Engineer: The target is an anti-sigma factor antagonist from Streptomyces: MPFPLPAARCIASVHTHGTGVLVRLCGEIDLATAPDVTAYLDTLSHAGSGELLIDLRQVEFMDGSGVRLLNRARARARGDGRLRLICTDPVTLRLLRHPSLHLWFEILDHLPPPTVPPRTAA

The starting design is an 87-residue minibinder: PPTPEEKGMRWLLLYMLGTHRQRLKRLVAEKKAAGEGDPDDLAEAEKIIAEASKILEAVEAGDSAVTDATVDAVSDDLKKAILRLLQ

Here is the predicted structure of the unmutated complex.
């Protein structure tokens, strides 16, 4: 049940969110910090299934290294799992939604209510 | 012909090359201003910056002969140079 403790300084918190996992990122995500974030996200994809929420609202800067790791996380989400991002910063949104990128991320402007498991029928 | 996804990934590779180049340029300038950094590492960083600049200029001029492998290799060199200067 407990998630592995993150070693990456750009990961502010990791905890359950309904049936999924919420990862809050922070600081600067660039080529120096992205490998540790990628490695950590890889461990979450391997360890579980279901929804992955990545909250980018505390990220102060993100370059293409950040987009690449988010796309990797999106590609690794399969079956009943999915990746959603929480992002409000216009600069980061412009990068994530850049028309030349030709990648689509599901982006929210707020943390959604936790998804609860369906109740078992009697 | 390349798919939209392949075009997007190429665009991202070039974007990363550009941002890594800019970061290394700033880091070199900061180290020189502070009188810090190994001179050999700074010289190597400037050489890699010049190589990345040539690639970006060629692509901006419409030269489609620049391969993804070349972009990745120079981006990796930029990454290694940045990490060396951050030690």
């Amino acid at each position: 049940m407990p998630f592995p403790l993150p070693a990456a300084r750009c990961i502010a918190s990791v905890h359950t969110h309904g049936t999924g996992v919420l990862v809050r990122l922070c600081g600067e995500i660039d080529l120096a910090t992205a490998p540790d974030v990628t490695a950590y996200l890889d461990t979450l994809s391997h360890a579980g299934s279901g929804e992955l929420l990545i909250d980018l609202r505390q990220v102060e800067f993100m370059d293409g290294s950040g987009v690449r790791l988010l796309n990797r996380a999106r590609a690794r989400a399969r079956g009943d799992g999915r990746l959603r991002l929480i992002c409000t910063d216009p600069v980061t949104l412009r990068l994530l939604r850049h028309p030349s990128l030709h990648l689509w991320f599901e982006i929210l402007d707020h943390l959604p209510p936790p998804t609860v498991p369906p109740r078992t029928a009697a | 012909p390349p798919t939209p996804e392949e075009k997007g990934m190429r665009w991202l590779l070039l974007y990363m090359l550009g941002t890594h180049r800019q970061r290394l340029k700033r880091l070199v300038a900061e180290k020189k201003a502070a009188g810090e950094g190994d001179p050999d590492d700074l010289a190597e960083a400037e050489k890699i910056i010049a190589e990345a600049s040539k690639i970006l200029e060629a692509v901006e001029a419409g030269d489609s002969a620049v391969t993804d492998a070349t972009v990745d290799a120079v981006s990796d060199d930029l990454k290694k140079a940045i990490l060396r200067l951050l030690q």

Where do they meet?

Analyst: These structures and outcomes are model predictions, so experiments might show something different. On binder helix 1, Pro4 rests against target His102, and Trp11 against target Leu95, His98, Ser100 and Leu101. Binder Leu12, Tyr15 and Met16 gather around the target helix running through Gly64 and Arg68. Binder His20 meets target Leu31, and binder Arg23 forms a salt bridge with target Asp30. From binder helix 3, Lys79 and Leu83 reach the same target loop at Leu31 and Ala32.

Engineer: What does phenylalanine in place of His20 do to the binder?

Analyst: The mutant outperforms the starting design in silico and is carried forward. Both rings lie against target Leu31, but phenylalanine is nonpolar, which probably makes it a better partner for leucine.

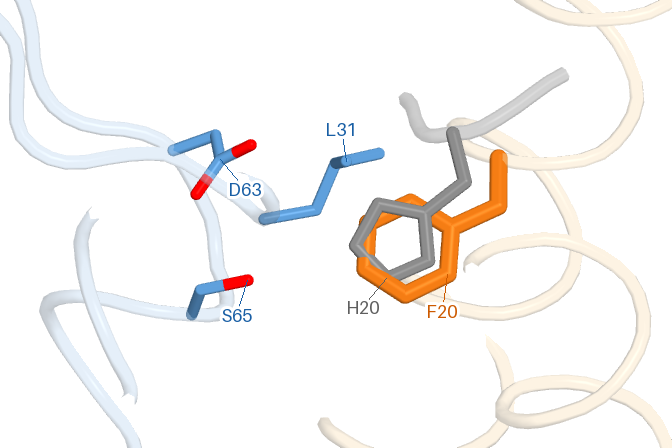
Phenylalanine (orange) in place of His20 (gray), with target Leu31, Asp63 and Ser65 in blue. Each close-up shows one of several predicted models, with close polar atoms joined by dashes; only those that persist from model to model count as bonds in the text.

Engineer: And asparagine in place of Gln87, at the binder's tail?

Analyst: That swap is predicted to diminish binding, so glutamine stays. Neither amide keeps a lasting hold on the target, and the contacts don't explain the loss.

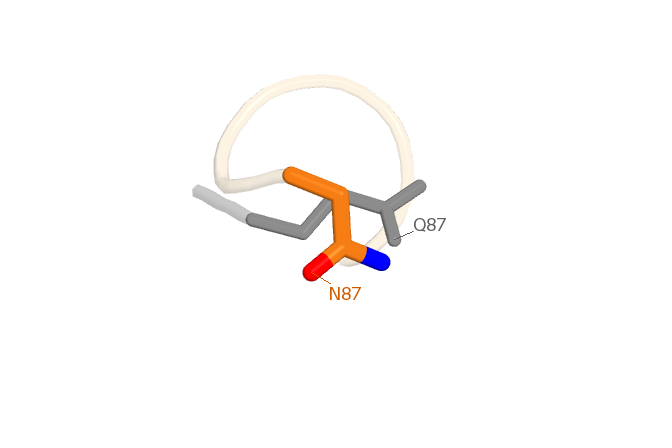
Asparagine in place of Gln87, with no target residue near enough to show.

Engineer: How about glutamate in place of Lys7, on helix 1?

Analyst: It underperforms the best design so far by a wide margin in silico. Lysine only grazes target His102, yet the mutant cannot be reliably placed on the target. Reversing the charge may upset the local electrostatics.

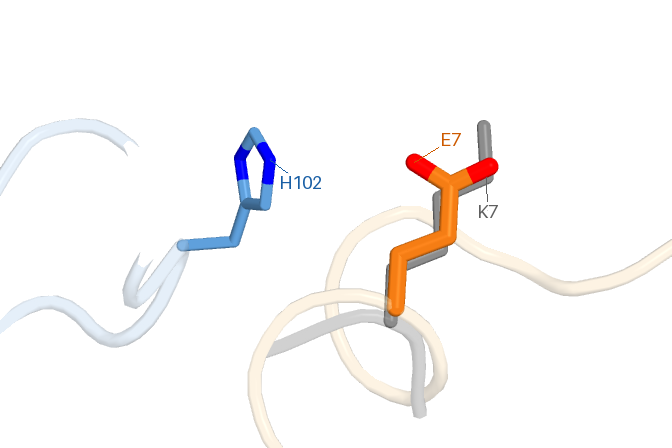
Glutamate in place of Lys7, beside target His102.

Engineer: What happens with threonine in place of Tyr15?

Analyst: Binding is predicted to diminish sharply. The tyrosine lies against target Gly64 and Leu95, and with threonine no dependable complex emerges. A short, branched side chain probably cannot cover that surface.

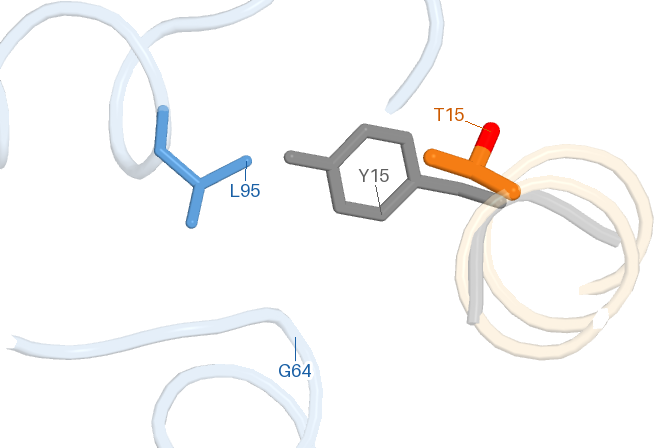
Threonine in place of Tyr15, with target Gly64 and Leu95.

Engineer: And tyrosine in place of Trp11?

Analyst: This mutant badly underperforms in silico. Tryptophan nestles against target His98, Ser100 and Leu101, whereas tyrosine leaves the binder's position uncertain. The patch may need the breadth of a double ring.

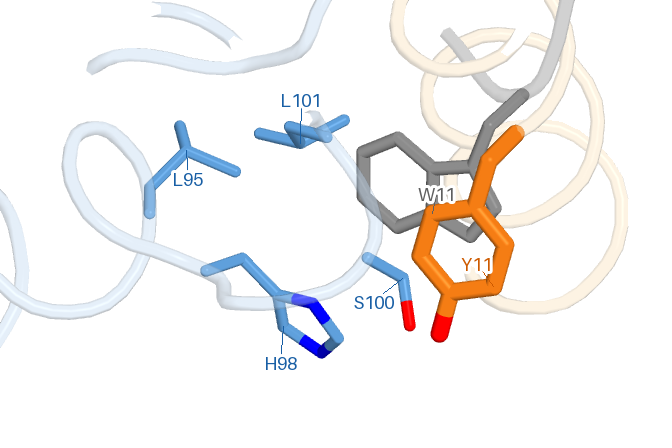
Tyrosine in place of Trp11, among target Leu95, His98, Ser100 and Leu101.

Engineer: On helix 3, what about tyrosine in place of Ile82?

Analyst: It is predicted to boost binding, and joins Phe20 in the best design so far. Either residue touches target Leu31. Binder Arg23 gains packing against target Asp30 while binder Leu83 loses target Leu31, so the benefit may come from resettling along this loop.

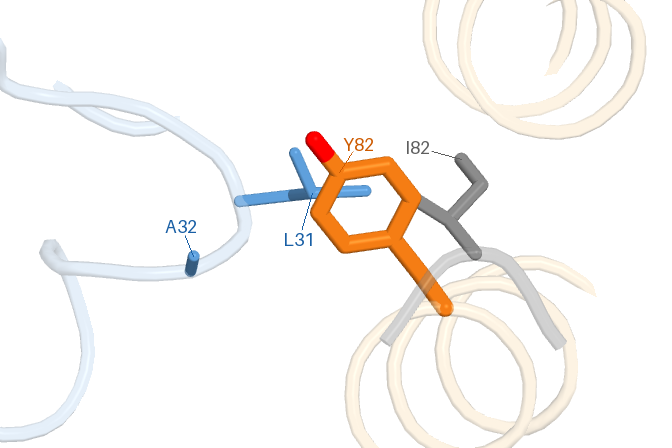
Tyrosine in place of Ile82, near target Leu31 and Ala32.

Engineer: And phenylalanine in place of that Tyr82?

Analyst: In silico it underperforms, so tyrosine stays. Phenylalanine keeps target Leu31 and adds Ala32, but binder Arg23 loses a contact with target Leu31. Removing the hydroxyl may shift how the neighbors fit.

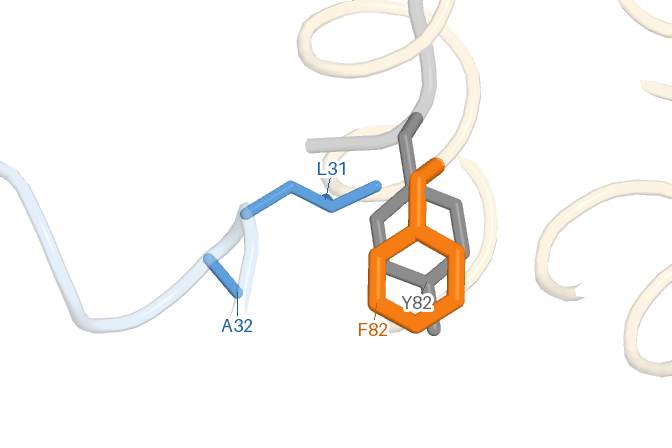
Phenylalanine in place of Tyr82, near target Leu31 and Ala32.

Engineer: What comes of asparagine in place of Asp72, also on helix 3?

Analyst: The swap is predicted to diminish binding greatly. Aspartate forms a salt bridge with target Arg68, while asparagine offers only a hydrogen bond. As they are nearly the same size, the lost charge is the likely cause.

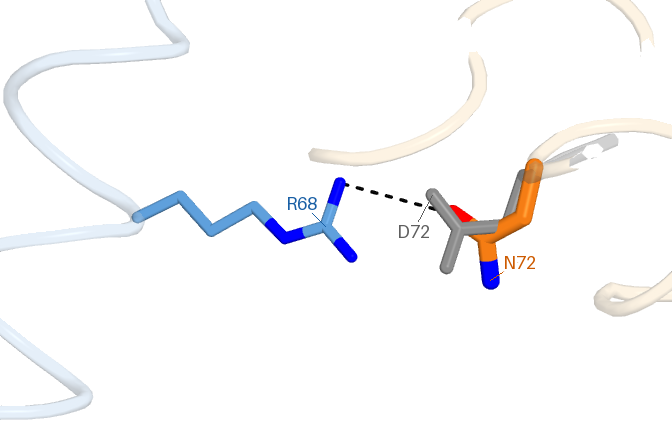
Asparagine in place of Asp72, with target Arg68.

Engineer: How does valine in place of Leu83 fare?

Analyst: Predicted binding is about unchanged, and leucine is kept. Both side chains touch target Ala32, so a somewhat smaller hydrophobic group seems adequate here.

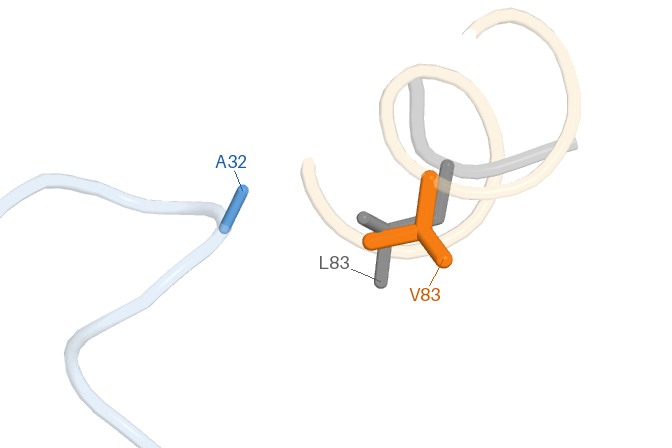
Valine in place of Leu83, beside target Ala32.

Engineer: What about glutamine in place of Asp72?

Analyst: It underperforms heavily in silico. The salt bridge to target Arg68 again becomes a hydrogen bond. Neutral amides of both lengths fall short, which strengthens the case that charge matters.

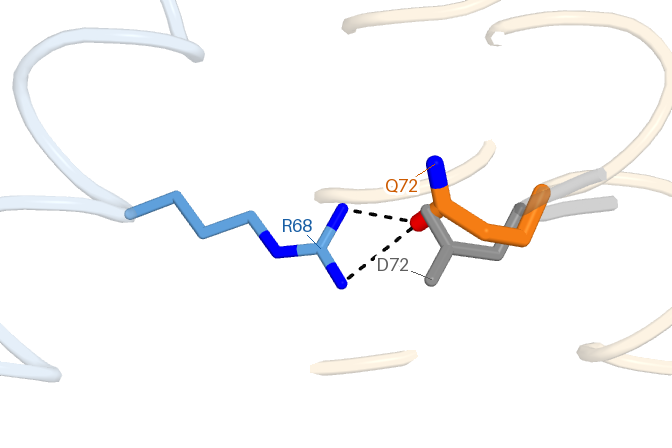
Glutamine in place of Asp72, with target Arg68.

Engineer: Back on helix 1, valine in place of Leu13?

Analyst: That is predicted to diminish binding steeply. Leucine merely brushes target Arg68, so the contact hardly explains why the mutant has no well-defined placement. Valine is a poorer helix former and might unsettle the binder itself.

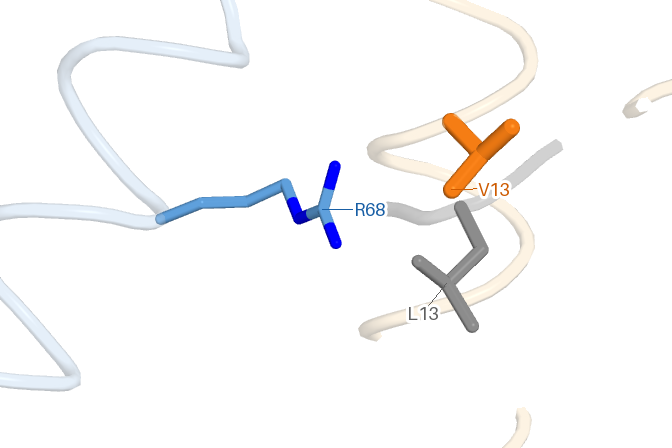
Valine in place of Leu13, near target Arg68.

Engineer: With Tyr82 now present, what does tyrosine in place of Trp11 do?

Analyst: Once more the mutant underperforms severely in silico. Tryptophan's fit against target His98, Ser100 and Leu101 gives way to an uncertain complex, so the preference holds in both backgrounds.

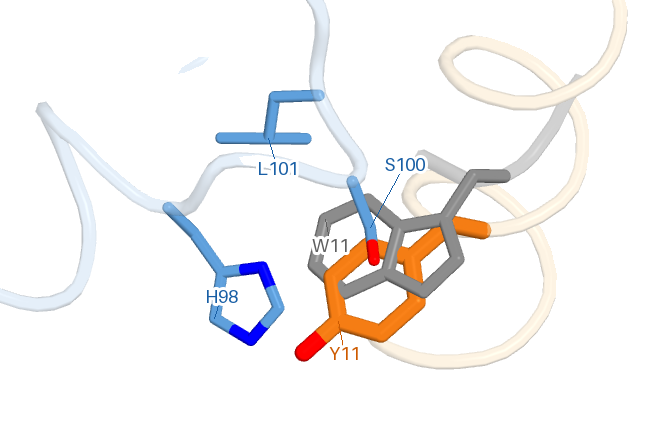
Tyrosine in place of Trp11, with target His98, Ser100 and Leu101.

Engineer: And phenylalanine in place of Leu12?

Analyst: Predicted binding diminishes a great deal. Leucine is tucked among target Gly64, Val67, Arg68 and Leu101, and the mutant finds no convincing way to sit. A rigid ring is probably too bulky for that space.

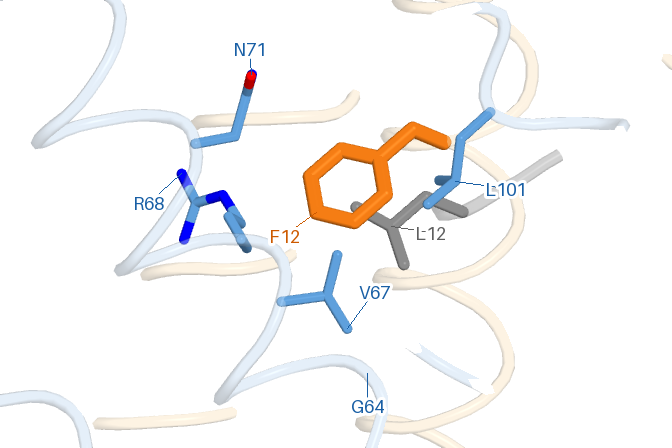
Phenylalanine in place of Leu12, among target Gly64, Val67, Arg68, Asn71 and Leu101.

Engineer: What about leucine in place of Asp68, on the binder's helix 3?

Analyst: This mutant outperforms in silico and becomes the best design so far. Neither residue steadily touches the target, so the effect looks indirect. Binder Glu5 gains a salt bridge with target Arg74, and binder Leu12 trades target Leu101 for Trp104. Helix 1 may be seated a little differently, though the contacts don't show why.

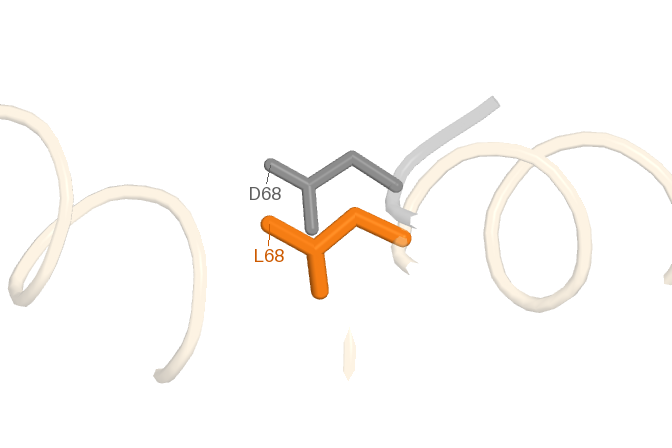
Leucine in place of Asp68, with no target residue near enough to show.

Engineer: How does glutamine in place of Met16 turn out?

Analyst: It is predicted to diminish binding markedly. Methionine lies against target Gly64 and Arg68; glutamine keeps Gly64, loses Arg68 and hydrogen bonds to target Ser65, including its backbone. Binder Trp11, Leu12 and Leu13 pick up target Leu95, Leu101 and Arg68, respectively, but binder Glu5, Leu12 and Arg23 let go of target Arg74, Trp104 and Leu31. The new hydrogen bonds apparently cannot make up for the lost nonpolar packing and salt bridge.

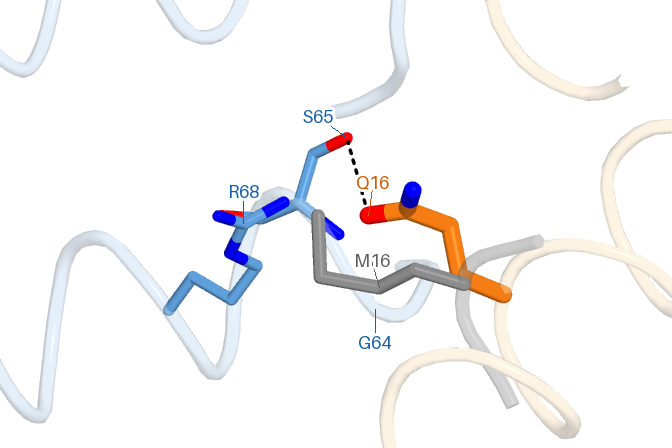
Glutamine in place of Met16, with target Gly64, Ser65 and Arg68.

Engineer: And isoleucine in place of Tyr82, restoring the starting residue?

Analyst: The swap is predicted to boost binding and is carried forward. Isoleucine still touches target Leu31, and binder Leu83 regains its own contact there. Tyrosine was favored before binder Leu68 arrived, so the preference here seems to depend on the rest of the design.

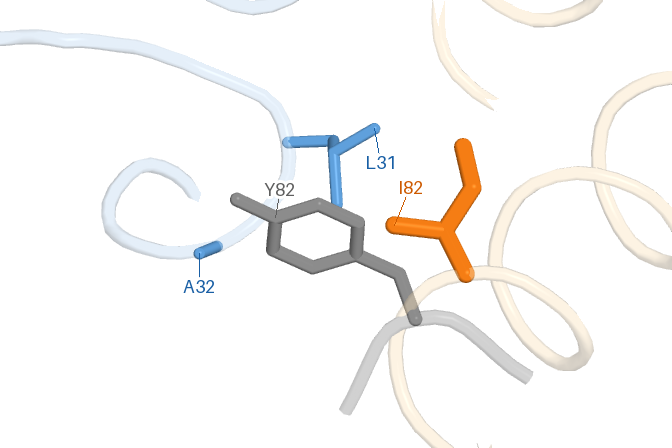
Isoleucine in place of Tyr82, near target Leu31 and Ala32.

Engineer: What does alanine in place of Leu83 do?

Analyst: In silico it greatly underperforms the best design so far. Leucine now spans target Leu31 and Ala32, and alanine leaves the complex poorly defined. Valine was tolerated in an earlier background, but a lone methyl group is probably too small.

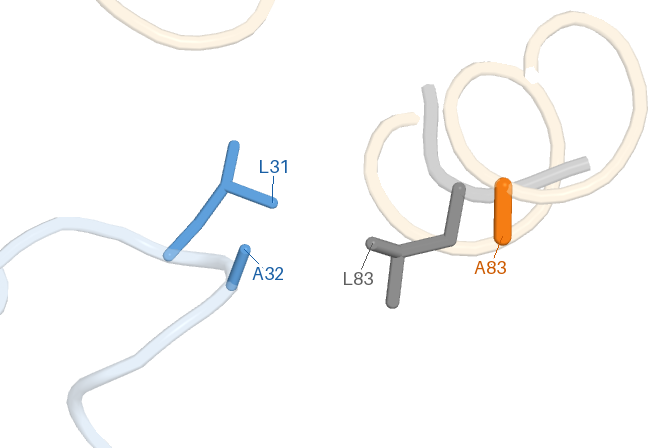
Alanine in place of Leu83, near target Leu31 and Ala32.

Engineer: How about phenylalanine in place of Tyr15?

Analyst: It is predicted to diminish binding substantially. The ring still meets target Gly64 and Leu95, though binder Leu12 loses target Trp104. The hydroxyl appears to matter, but no contact of its own explains why.

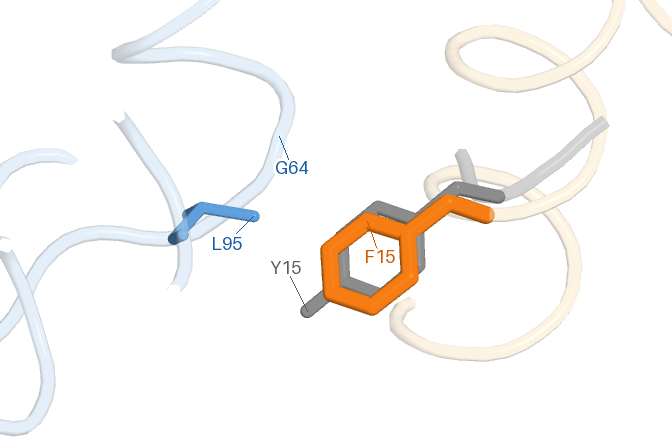
Phenylalanine in place of Tyr15, with target Gly64 and Leu95.

Engineer: And leucine in place of Glu5, on helix 1?

Analyst: The mutant underperforms by a long way in silico. Glutamate pairs with target Arg74, which leucine cannot do, and the binder's placement becomes unreliable. That salt bridge may anchor this end of the helix.

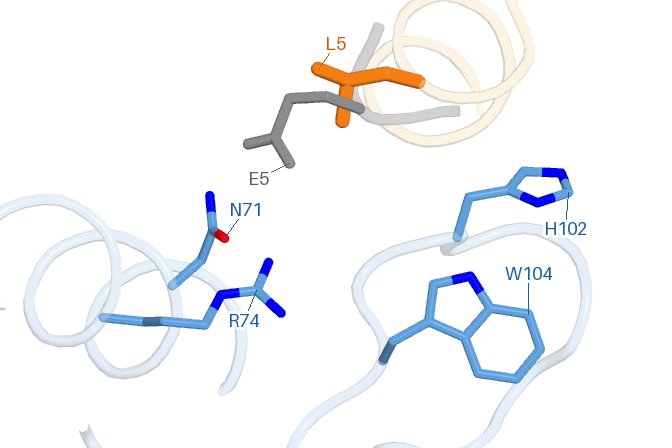
Leucine in place of Glu5, with target Asn71, Arg74, His102 and Trp104.

Engineer: Which design is best overall?

Analyst: The one with phenylalanine in place of His20 and leucine in place of Asp68, with position 82 back at isoleucine: PPTPEEKGMRWLLLYMLGTFRQRLKRLVAEKKAAGEGDPDDLAEAEKIIAEASKILEAVEAGDSAVTLATVDAVSDDLKKAILRLLQ

It far outperforms the starting design in silico, and its interface is predicted with confidence.

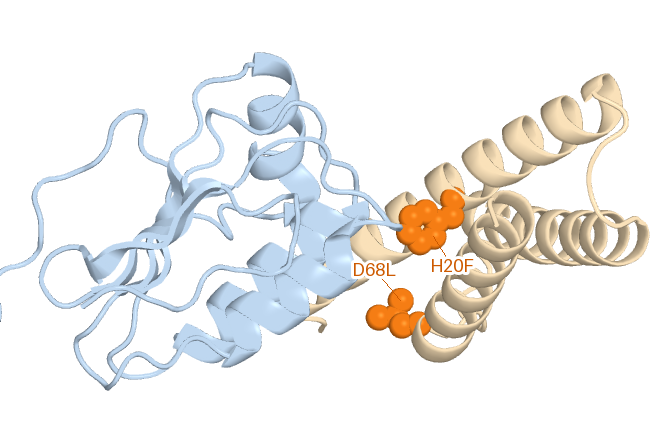
The whole complex, with the target pale blue, the binder pale orange, and binder Phe20 and Leu68 as orange spheres.

Engineer: So what does this target want from a binder?

Analyst: The predictions favor a closely fitted, largely nonpolar face on helix 1. That means tryptophan at 11 against target His98, Ser100 and Leu101, then leucine at 12, tyrosine at 15 and methionine at 16 around target Gly64, where the absence of a side chain allows a close approach. At the target's Leu31 and Ala32 loop, they favor binder Phe20, Ile82 and an aliphatic residue larger than alanine at 83, though the choice at 82 depends on context. Binder Leu68 seems to help indirectly.

Around that face they favor complementary charges: binder Glu5 with target Arg74, and binder Asp72 with target Arg68. Binder Arg23 also pairs with target Asp30, although no swap tests it.

They weigh against neutralizing those binder acids, reversing the charge at 7, shrinking the ring at 11, trimming the tyrosine at 15, or using phenylalanine at 12, valine at 13 or glutamine at 16.